A binder for this IPT/TIG domain-containing protein faced a chemically mixed surface. Across the strands and loops of the site, leucine, methionine and tyrosine side chains lay among charged residues and exposed backbone groups. Covering the nonpolar parts meant displacing water from their polar neighbours, which then needed new partners.

The target sequence was: MITLQNKPQIQVSTSRVKSGDLVFVMGTGFTPDRTAMSHLRRPDGSEYNPLRLRTNGRGEFSHKIDTTMLDTGAFEVWVEDEASKVLSNRTQFTVE

The starting design, a 67-residue minibinder, was: GSLRIDVKRLSILGYLVEGDRLRVLVESRSGKSRIVTLDQKVDADDPRAVRDVLAQRFAEILDALEQ

Structure prediction before any mutation:
């Protein structure tokens, strides 16, 4: 018998923002009621400290990022379902 | 820990790590202050990690000041 696997996926509300505007990172397909670890890569290639996010009972989350304290340039975000160790897709947004 | 970050209309004046939480002292431009608690484990002796958390969770800090 083949069991279905979690398929963690994320999307961002917009791929381009002015500094000080908001980006939402939205996740689906995660293990419900558990930790999802959010990773964010800077324009210079280094990574921020991972964030602990919490999924709801449907395996979903929405994380609001105010870009005021972020560098300008292209960022990459991906999220690990901590329970399954499966990584989501990667997506990008640019802060101008 | 002691730090000062002035961003837009607020200042982050300090922080304290308590278990799995980061407590942040914030003051608005109008002088209103609050302690904002973030559900985030971070090494108290790593100020770069603290700044990284603050940068990524700045929206929570702003929301707390706006009530």
């Amino acid at each position: 018998m083949i069991t279905l696997q979690n398929k963690p996926q994320i999307q961002v509300s917009t791929s381009r923002v002015k500094s000080g505007d908001l980006v939402f990172v939205m996740g689906t397909g995660f293990t419900p009621d558990r930790t999802a670890m959010s990773h964010l890569r800077r324009p210079d290639g280094s990574e921020y400290n991972p964030l602990r996010l919490r999924t709801n009972g449907r395996g979903e989350f929405s994380h609001k990022i105010d870009t005021t304290m972020l560098d300008t340039g292209a960022f990459e975000v991906w999220v690990e379902d901590e329970a399954s160790k499966v990584l989501s897709n990667r997506t990008q947004f640019t802060v101008e | 820990g002691s730090l000062r970050i002035d961003v837009k209309r607020l200042s982050i004046l300090g922080y304290l790590v308590e278990g799995d939480r980061l407590r942040v002292l914030v003051e608005s431009r109008s002088g209103k202050s609050r302690i904002v608690t973030l559900d985030q484990k971070v090494d108290a002796d790593d100020p770069r990690a603290v700044r990284d958390v603050l940068a990524q969770r700045f929206a929570e800090i702003l929301d707390a000041l706006e009530q």

All structures and binding outcomes here were computed predictions, not measurements. Each mutant was made from the parent sequence, the best binder up to that point, and mutated positions always refer to the binder.

## Mutant 1

The first mutation was D to Q at position 52, in the helix. The aspartate formed a salt bridge with target R42, lay against Y48 and N49, and hydrogen-bonded to the N49 backbone. The change was expected to weaken the complex greatly. No reliable bound arrangement emerged, possibly because glutamine was both uncharged and longer.

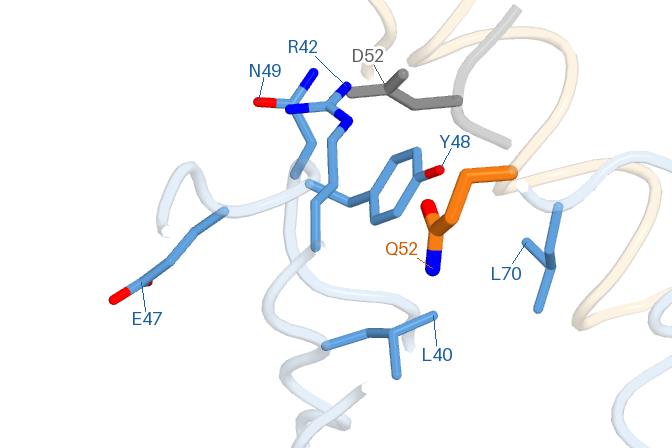
D to Q at position 52, with the old side chain in gray, the new in orange, and target residues including R42, Y48 and N49 in blue. Only one of the repeated predictions is pictured each time, with dashes for its possible hydrogen bonds; the description keeps to bonds found in a majority of the models.

## Mutant 2

V to I at position 7 was combined with A to Y at position 55. The valine, on the first strand, touched target T68 and M69, and the helical alanine also met M69. The predicted interaction was much weaker, and the binder could not be placed with confidence. Crowding around target M69 was plausible, although neither mutation was tested alone.

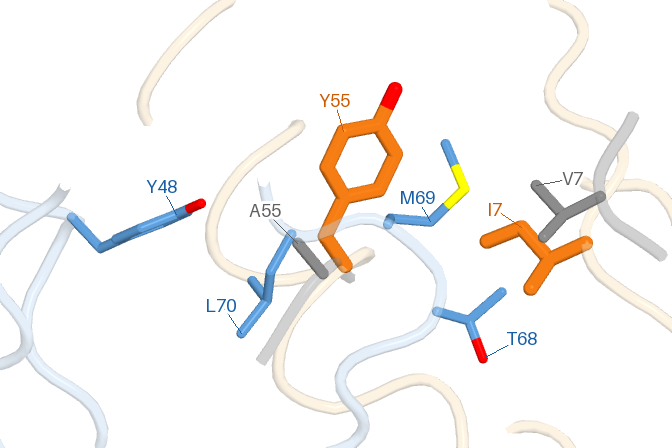
V to I at position 7 and A to Y at position 55, near target Y48, T68 and M69.

## Mutant 3

D to E at position 63 lengthened a helical residue that formed a salt bridge with target K64. The model showed no real gain or loss in binding, and the parent sequence was retained. Glutamate made the same bridge, suggesting that the flexible lysine could accommodate either acid.

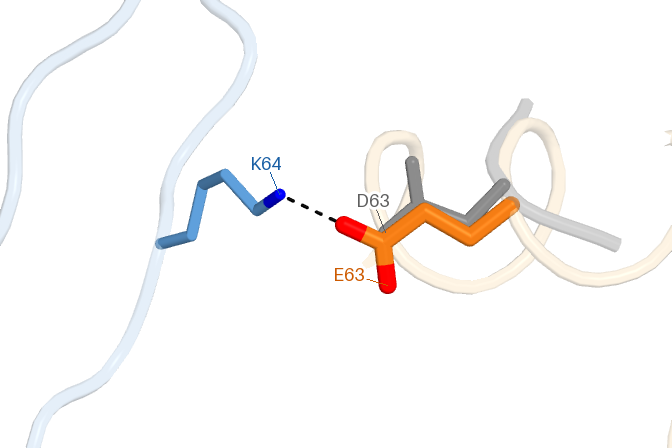
D to E at position 63, beside target K64.

## Mutant 4

Q to M at position 40 accompanied A to H at position 59. The loop glutamine hydrogen-bonded to the backbone of target P50 and R52 and touched L51, while the helical alanine rested on target K64. With both mutations, predicted affinity fell sharply. No dependable complex was obtained. Methionine's inability to replace the amide's hydrogen bonds, or histidine's bulk, could have been responsible.

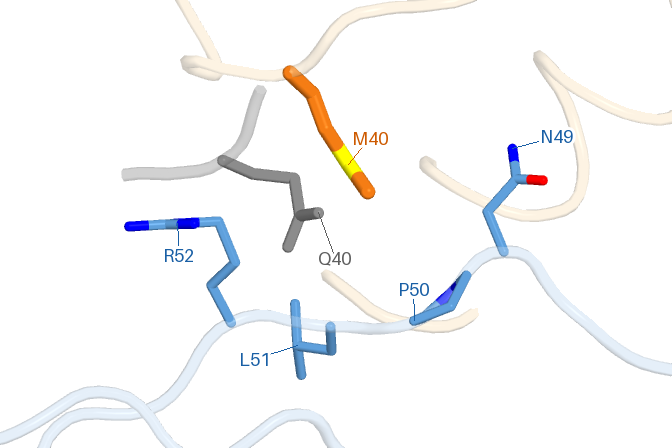
Q to M at position 40, near target P50, L51 and R52.

## Mutant 5

A to F at position 59 changed only the alanine lying against target K64. It was expected to destabilize the complex severely. The binding geometry was left uncertain, but the result suggested little room there for an aromatic ring.

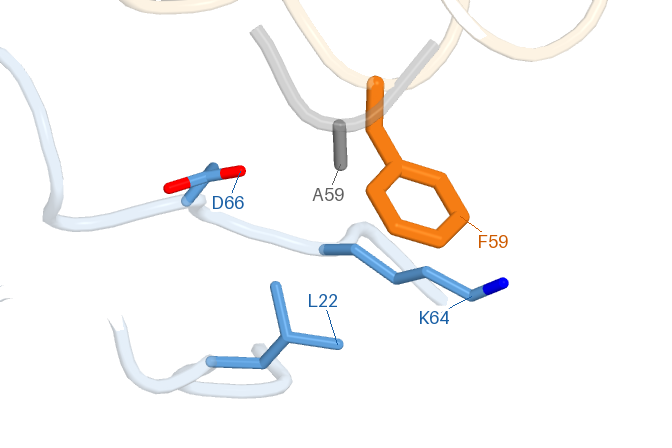
A to F at position 59, with target L22, K64 and D66.

## Mutant 6

Two helical mutations were paired, L to N at position 54 and D to Y at position 63. The leucine only grazed target M69, whereas the aspartate bridged to target K64. Together they greatly weakened the modelled interaction, leaving no trustworthy placement. Tyrosine could not supply the charge, and asparagine may have disturbed the binder's own packing.

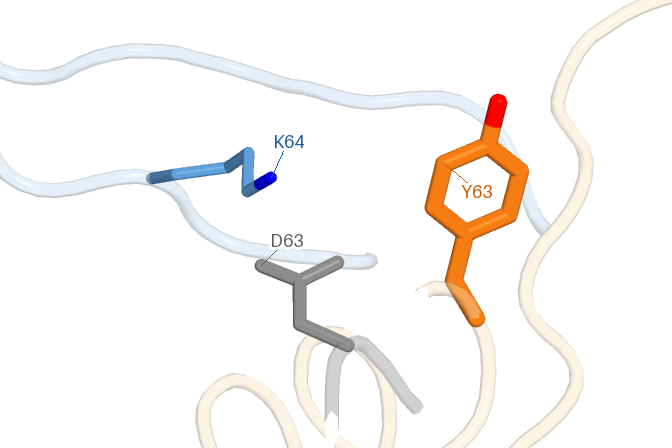
D to Y at position 63 beside target K64, with the mutant laid onto the earlier design's pose.

## Mutant 7

D to E at position 20 was made with A to M at position 55. The loop aspartate formed a salt bridge with target R52, and the alanine contacted target M69. This mutant was dropped, as it was predicted to bind far worse. Its contacts could not be assigned reliably. Bulk at position 55 was again a possible cause, though the longer acid may also have mattered.

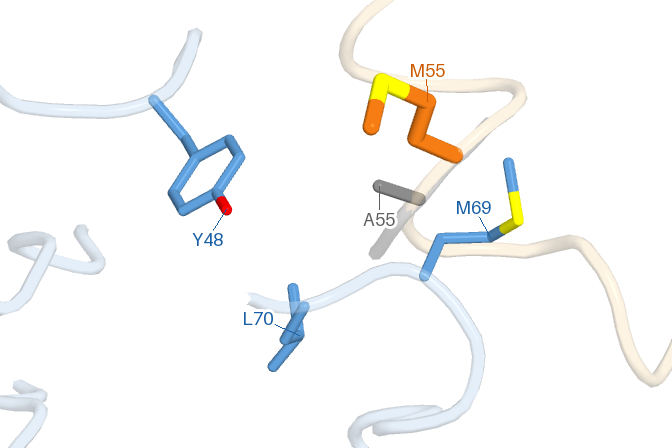
A to M at position 55, near target Y48, M69 and L70.

## Mutant 8

Q to N at position 40 and K to P at position 41 altered adjacent loop residues. The glutamine bonded to the backbone of target P50 and R52 and touched L51, while the lysine scarcely reached target N49 and R52. With this pair, predicted affinity rose greatly, and the mutant became the parent sequence.

Asparagine preserved the glutamine's contacts. Proline lay against target R52, and its backbone accepted a hydrogen bond from target N49, although binder K8 lost its bond to the backbone of target G20. A stiffer, closer-fitting loop was a likely explanation, but the gain belonged to the pair.

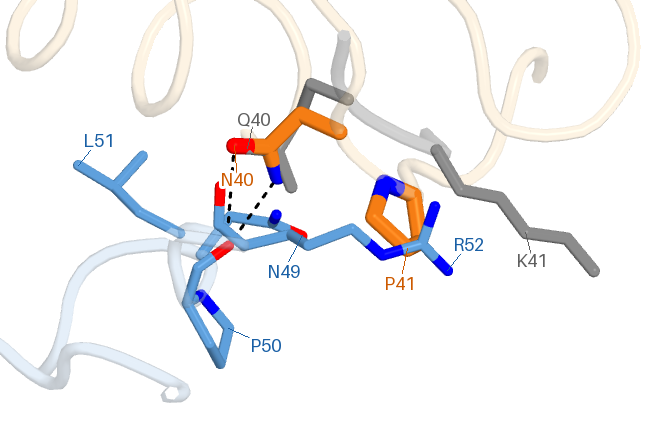
Q to N at position 40 and K to P at position 41, along target N49 to R52.

## Mutant 9

Q to N at position 56 was combined with F to H at position 58, both in the helix. The glutamine contacted target L40, Y48 and L51 and bonded to the N49 backbone, and the phenylalanine covered target D66, T68 and M69. A much weaker complex was expected, and no convincing arrangement was found. Shorter reach at one position or greater polarity at the other may have loosened the helix's fit.

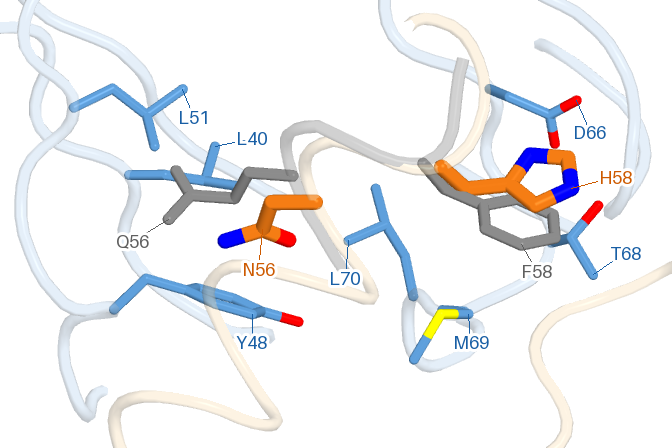
Q to N at position 56 and F to H at position 58, laid onto the earlier design's pose near target Y48, L51 and M69.

## Mutant 10

D to E at position 52 extended the acid that engaged target R42, Y48 and N49 by one methylene group. This greatly weakened the computed interaction. The binder had no well-defined position despite keeping its charge, which implied that side-chain length mattered here.

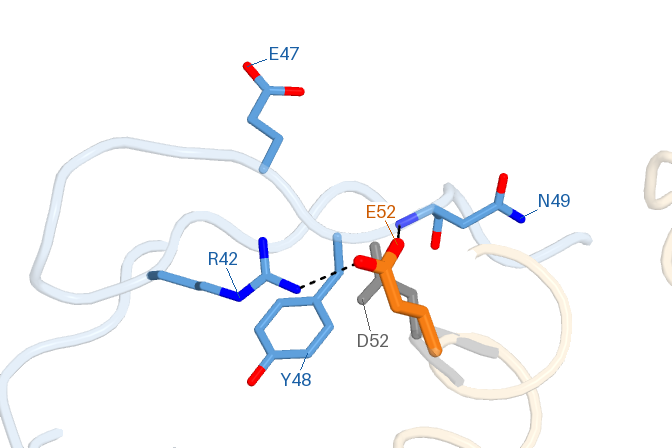
D to E at position 52, with target R42, E47, Y48 and N49.

## Mutant 11

P to G at position 41 accompanied R to S at position 57. The proline engaged target N49 and R52, and the helical arginine lay on target L51 and bonded to the R52 backbone. The mutant was predicted to bind worse and was set aside.

Both new residues made only glancing contact. Binder D20 and D39 lost their salt bridges to target R52, although the D39 backbone and N40 gained contacts with it. A looser loop, a shorter side chain at position 57, or both may have unsettled this region.

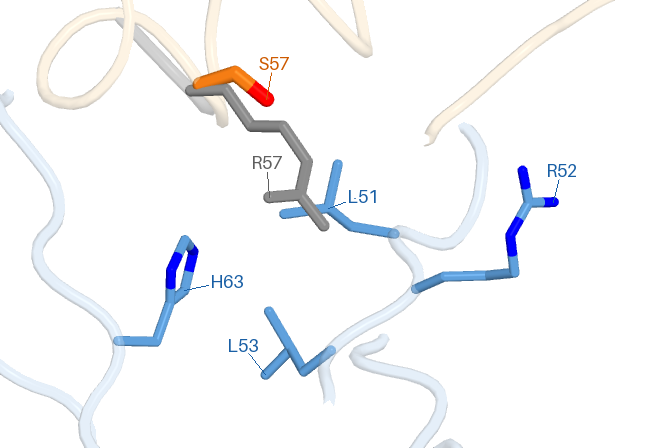
R to S at position 57, near target L51, R52, L53 and H63.

## Mutant 12

D to P at position 52 and A to F at position 55 replaced the acid paired with target R42 and the alanine against target M69. With these mutations, predicted affinity fell steeply, and no credible bound geometry remained. Proline removed the charge and may have distorted the helix, while phenylalanine may have crowded the interface.

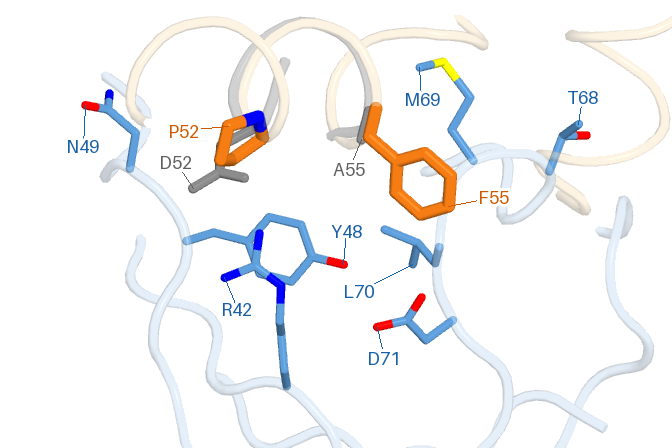
D to P at position 52 and A to F at position 55, laid onto the earlier design's pose near target R42, Y48 and M69.

## Mutant 13

L to R at position 13 and E to K at position 18 changed two residues of the second strand, neither in steady contact with the target. They were expected to strengthen the complex, and both entered the parent sequence. The new residues made no persistent contact either, so the interface did not explain the gain.

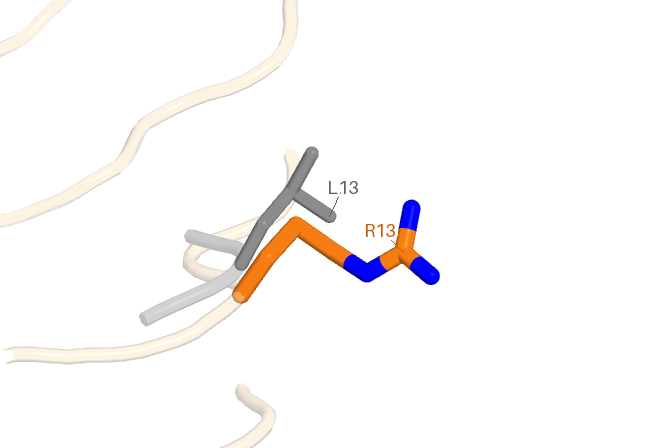
L to R at position 13, with no target residue near enough to be drawn.

## Mutant 14

R to K at position 57 was paired with F to G at position 58. The arginine engaged target L51 and the R52 backbone, and the phenylalanine met target D66, T68 and M69. The predicted interaction became far weaker.

Lysine only brushed target L51, and glycine hardly reached target D66. Binder V53 and A59 gained contacts, but I5 and A55 lost their packing with target M69, and binder K8 its hydrogen bond to target T68. Removing the ring may have left this patch unsupported, though the lysine's share was unknown.

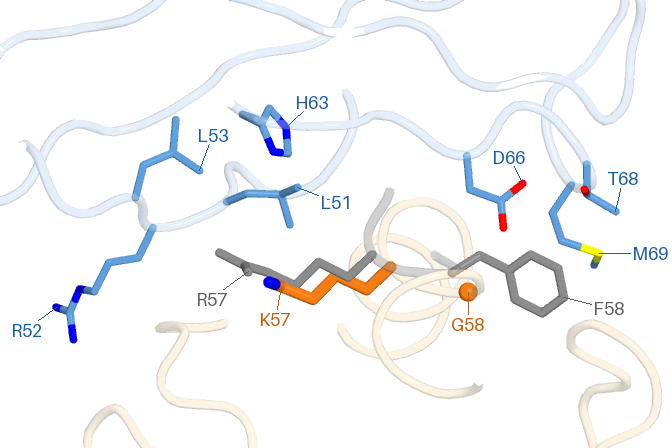
R to K at position 57 and F to G at position 58, near target L51, R52, D66 and M69.

## Mutant 15

V to T at position 42 was made with D to E at position 52. The loop valine lightly touched target N49, and the aspartate engaged target R42, Y48 and N49. The mutant was discarded, with far worse predicted binding.

Threonine made no stable contact. Glutamate kept target R42 and Y48 but lost both the packing and the backbone hydrogen bond at N49, while binder V7 parted from target M69 and binder D20 from target R52. Together with mutant 10, this suggested that the longer acid could not satisfy all of aspartate's partners at once.

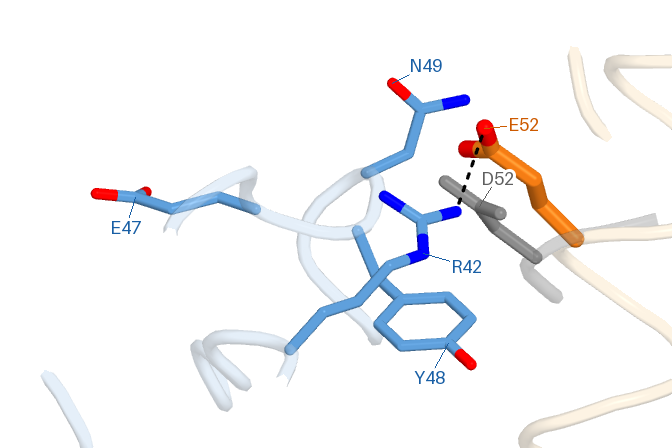
D to E at position 52, beside target R42, Y48 and N49.

## Mutant 16

F to L at position 58 exchanged the ring lying on target D66, T68 and M69 for a smaller, branched side chain. With leucine, predicted affinity rose, and the mutation was carried forward. It contacted target D66 and M69 but no longer T68, so it probably fitted more comfortably while remaining hydrophobic.

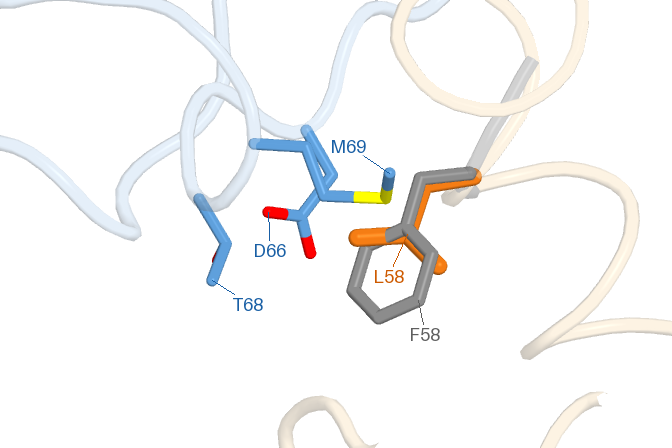
F to L at position 58, with target D66, T68 and M69.

## Mutant 17

Q to N at position 56 was now made alone. The glutamine touched target L40, Y48 and L51, bonded to the N49 backbone, and used its own backbone to bond to target H63. The mutation was expected to weaken the complex. Asparagine kept only the L51 contact, and binder R48 came close to the like-charged target R42. The shorter amide apparently could not span the site.

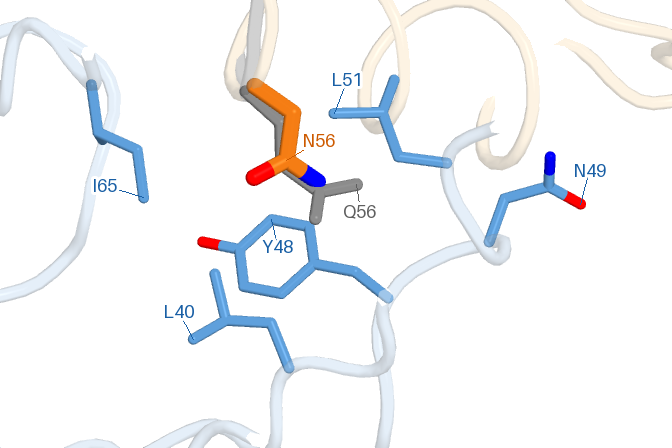
Q to N at position 56, among target L40, Y48, N49 and L51.

## Mutant 18

D to R at position 39 reversed the charge of a fourth-strand residue that formed a salt bridge with target R52. The modelled interaction weakened. The new arginine lay near target R52, presumably replacing attraction with repulsion.

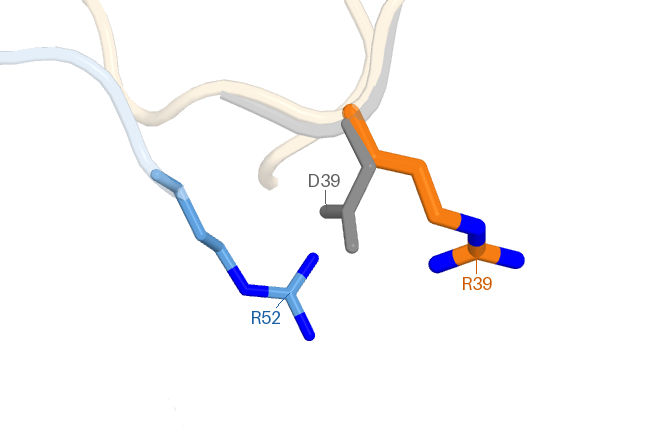
D to R at position 39, beside target R52.

## Mutant 19

A to G at position 55 removed the methyl group resting on target M69. This mutant was predicted to bind worse and was not kept. Glycine barely reached target D66 and M69, binder Q56 lost its bond to target H63, and binder R48 approached target R42. Lost packing and a more flexible helix were both plausible causes.

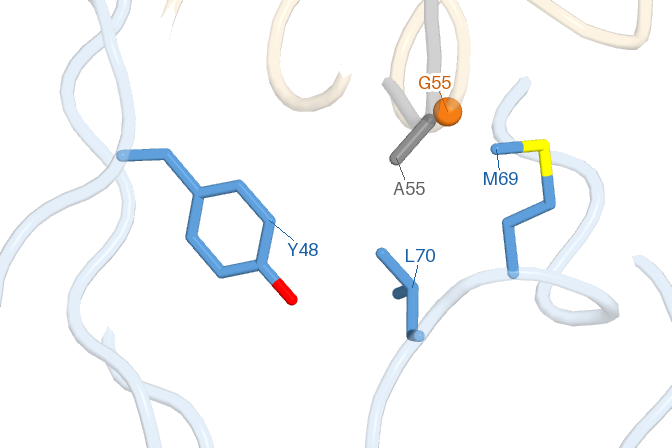
A to G at position 55, near target Y48, M69 and L70.

## The final design and the target's preferences

The best design was mutant 16, which was predicted to bind far better than the starting design through a confidently modelled interface. It carried L to R at position 13, E to K at position 18, Q to N at position 40, K to P at position 41 and F to L at position 58.

Its sequence was: GSLRIDVKRLSIRGYLVKGDRLRVLVESRSGKSRIVTLDNPVDADDPRAVRDVLAQRLAEILDALEQ

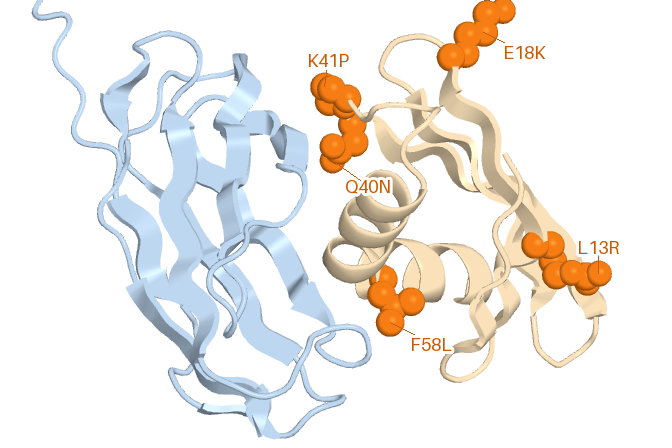
The whole final complex, with the target in pale blue, the binder in pale orange, and side chains that differed from the start as orange spheres.

The predictions favored polar side chains of the proper length along target Y48 to R52: aspartate at binder position 52, which also paired with target R42, and glutamine at 56. Around target R52 they favored the binder's N40 and P41 pair and an acid at 39, supported by D20 and R57, neither of which was changed alone. Near target M69 they favored compact nonpolar residues, alanine at 55 and leucine at 58, alongside binder I5 and V7. Beside target K64, alanine suited position 59 and either acid served at 63. Basic residues at 13 and 18 helped jointly, for no evident reason.

The predictions argued against replacing the aspartate at 52 even with glutamate, shortening 56, and placing a positive charge at 39, an aromatic ring at 59 or glycine at 55. Less certainly, because the evidence came from paired mutations, they also disfavored bulky residues at 55 and glycine or histidine at 58.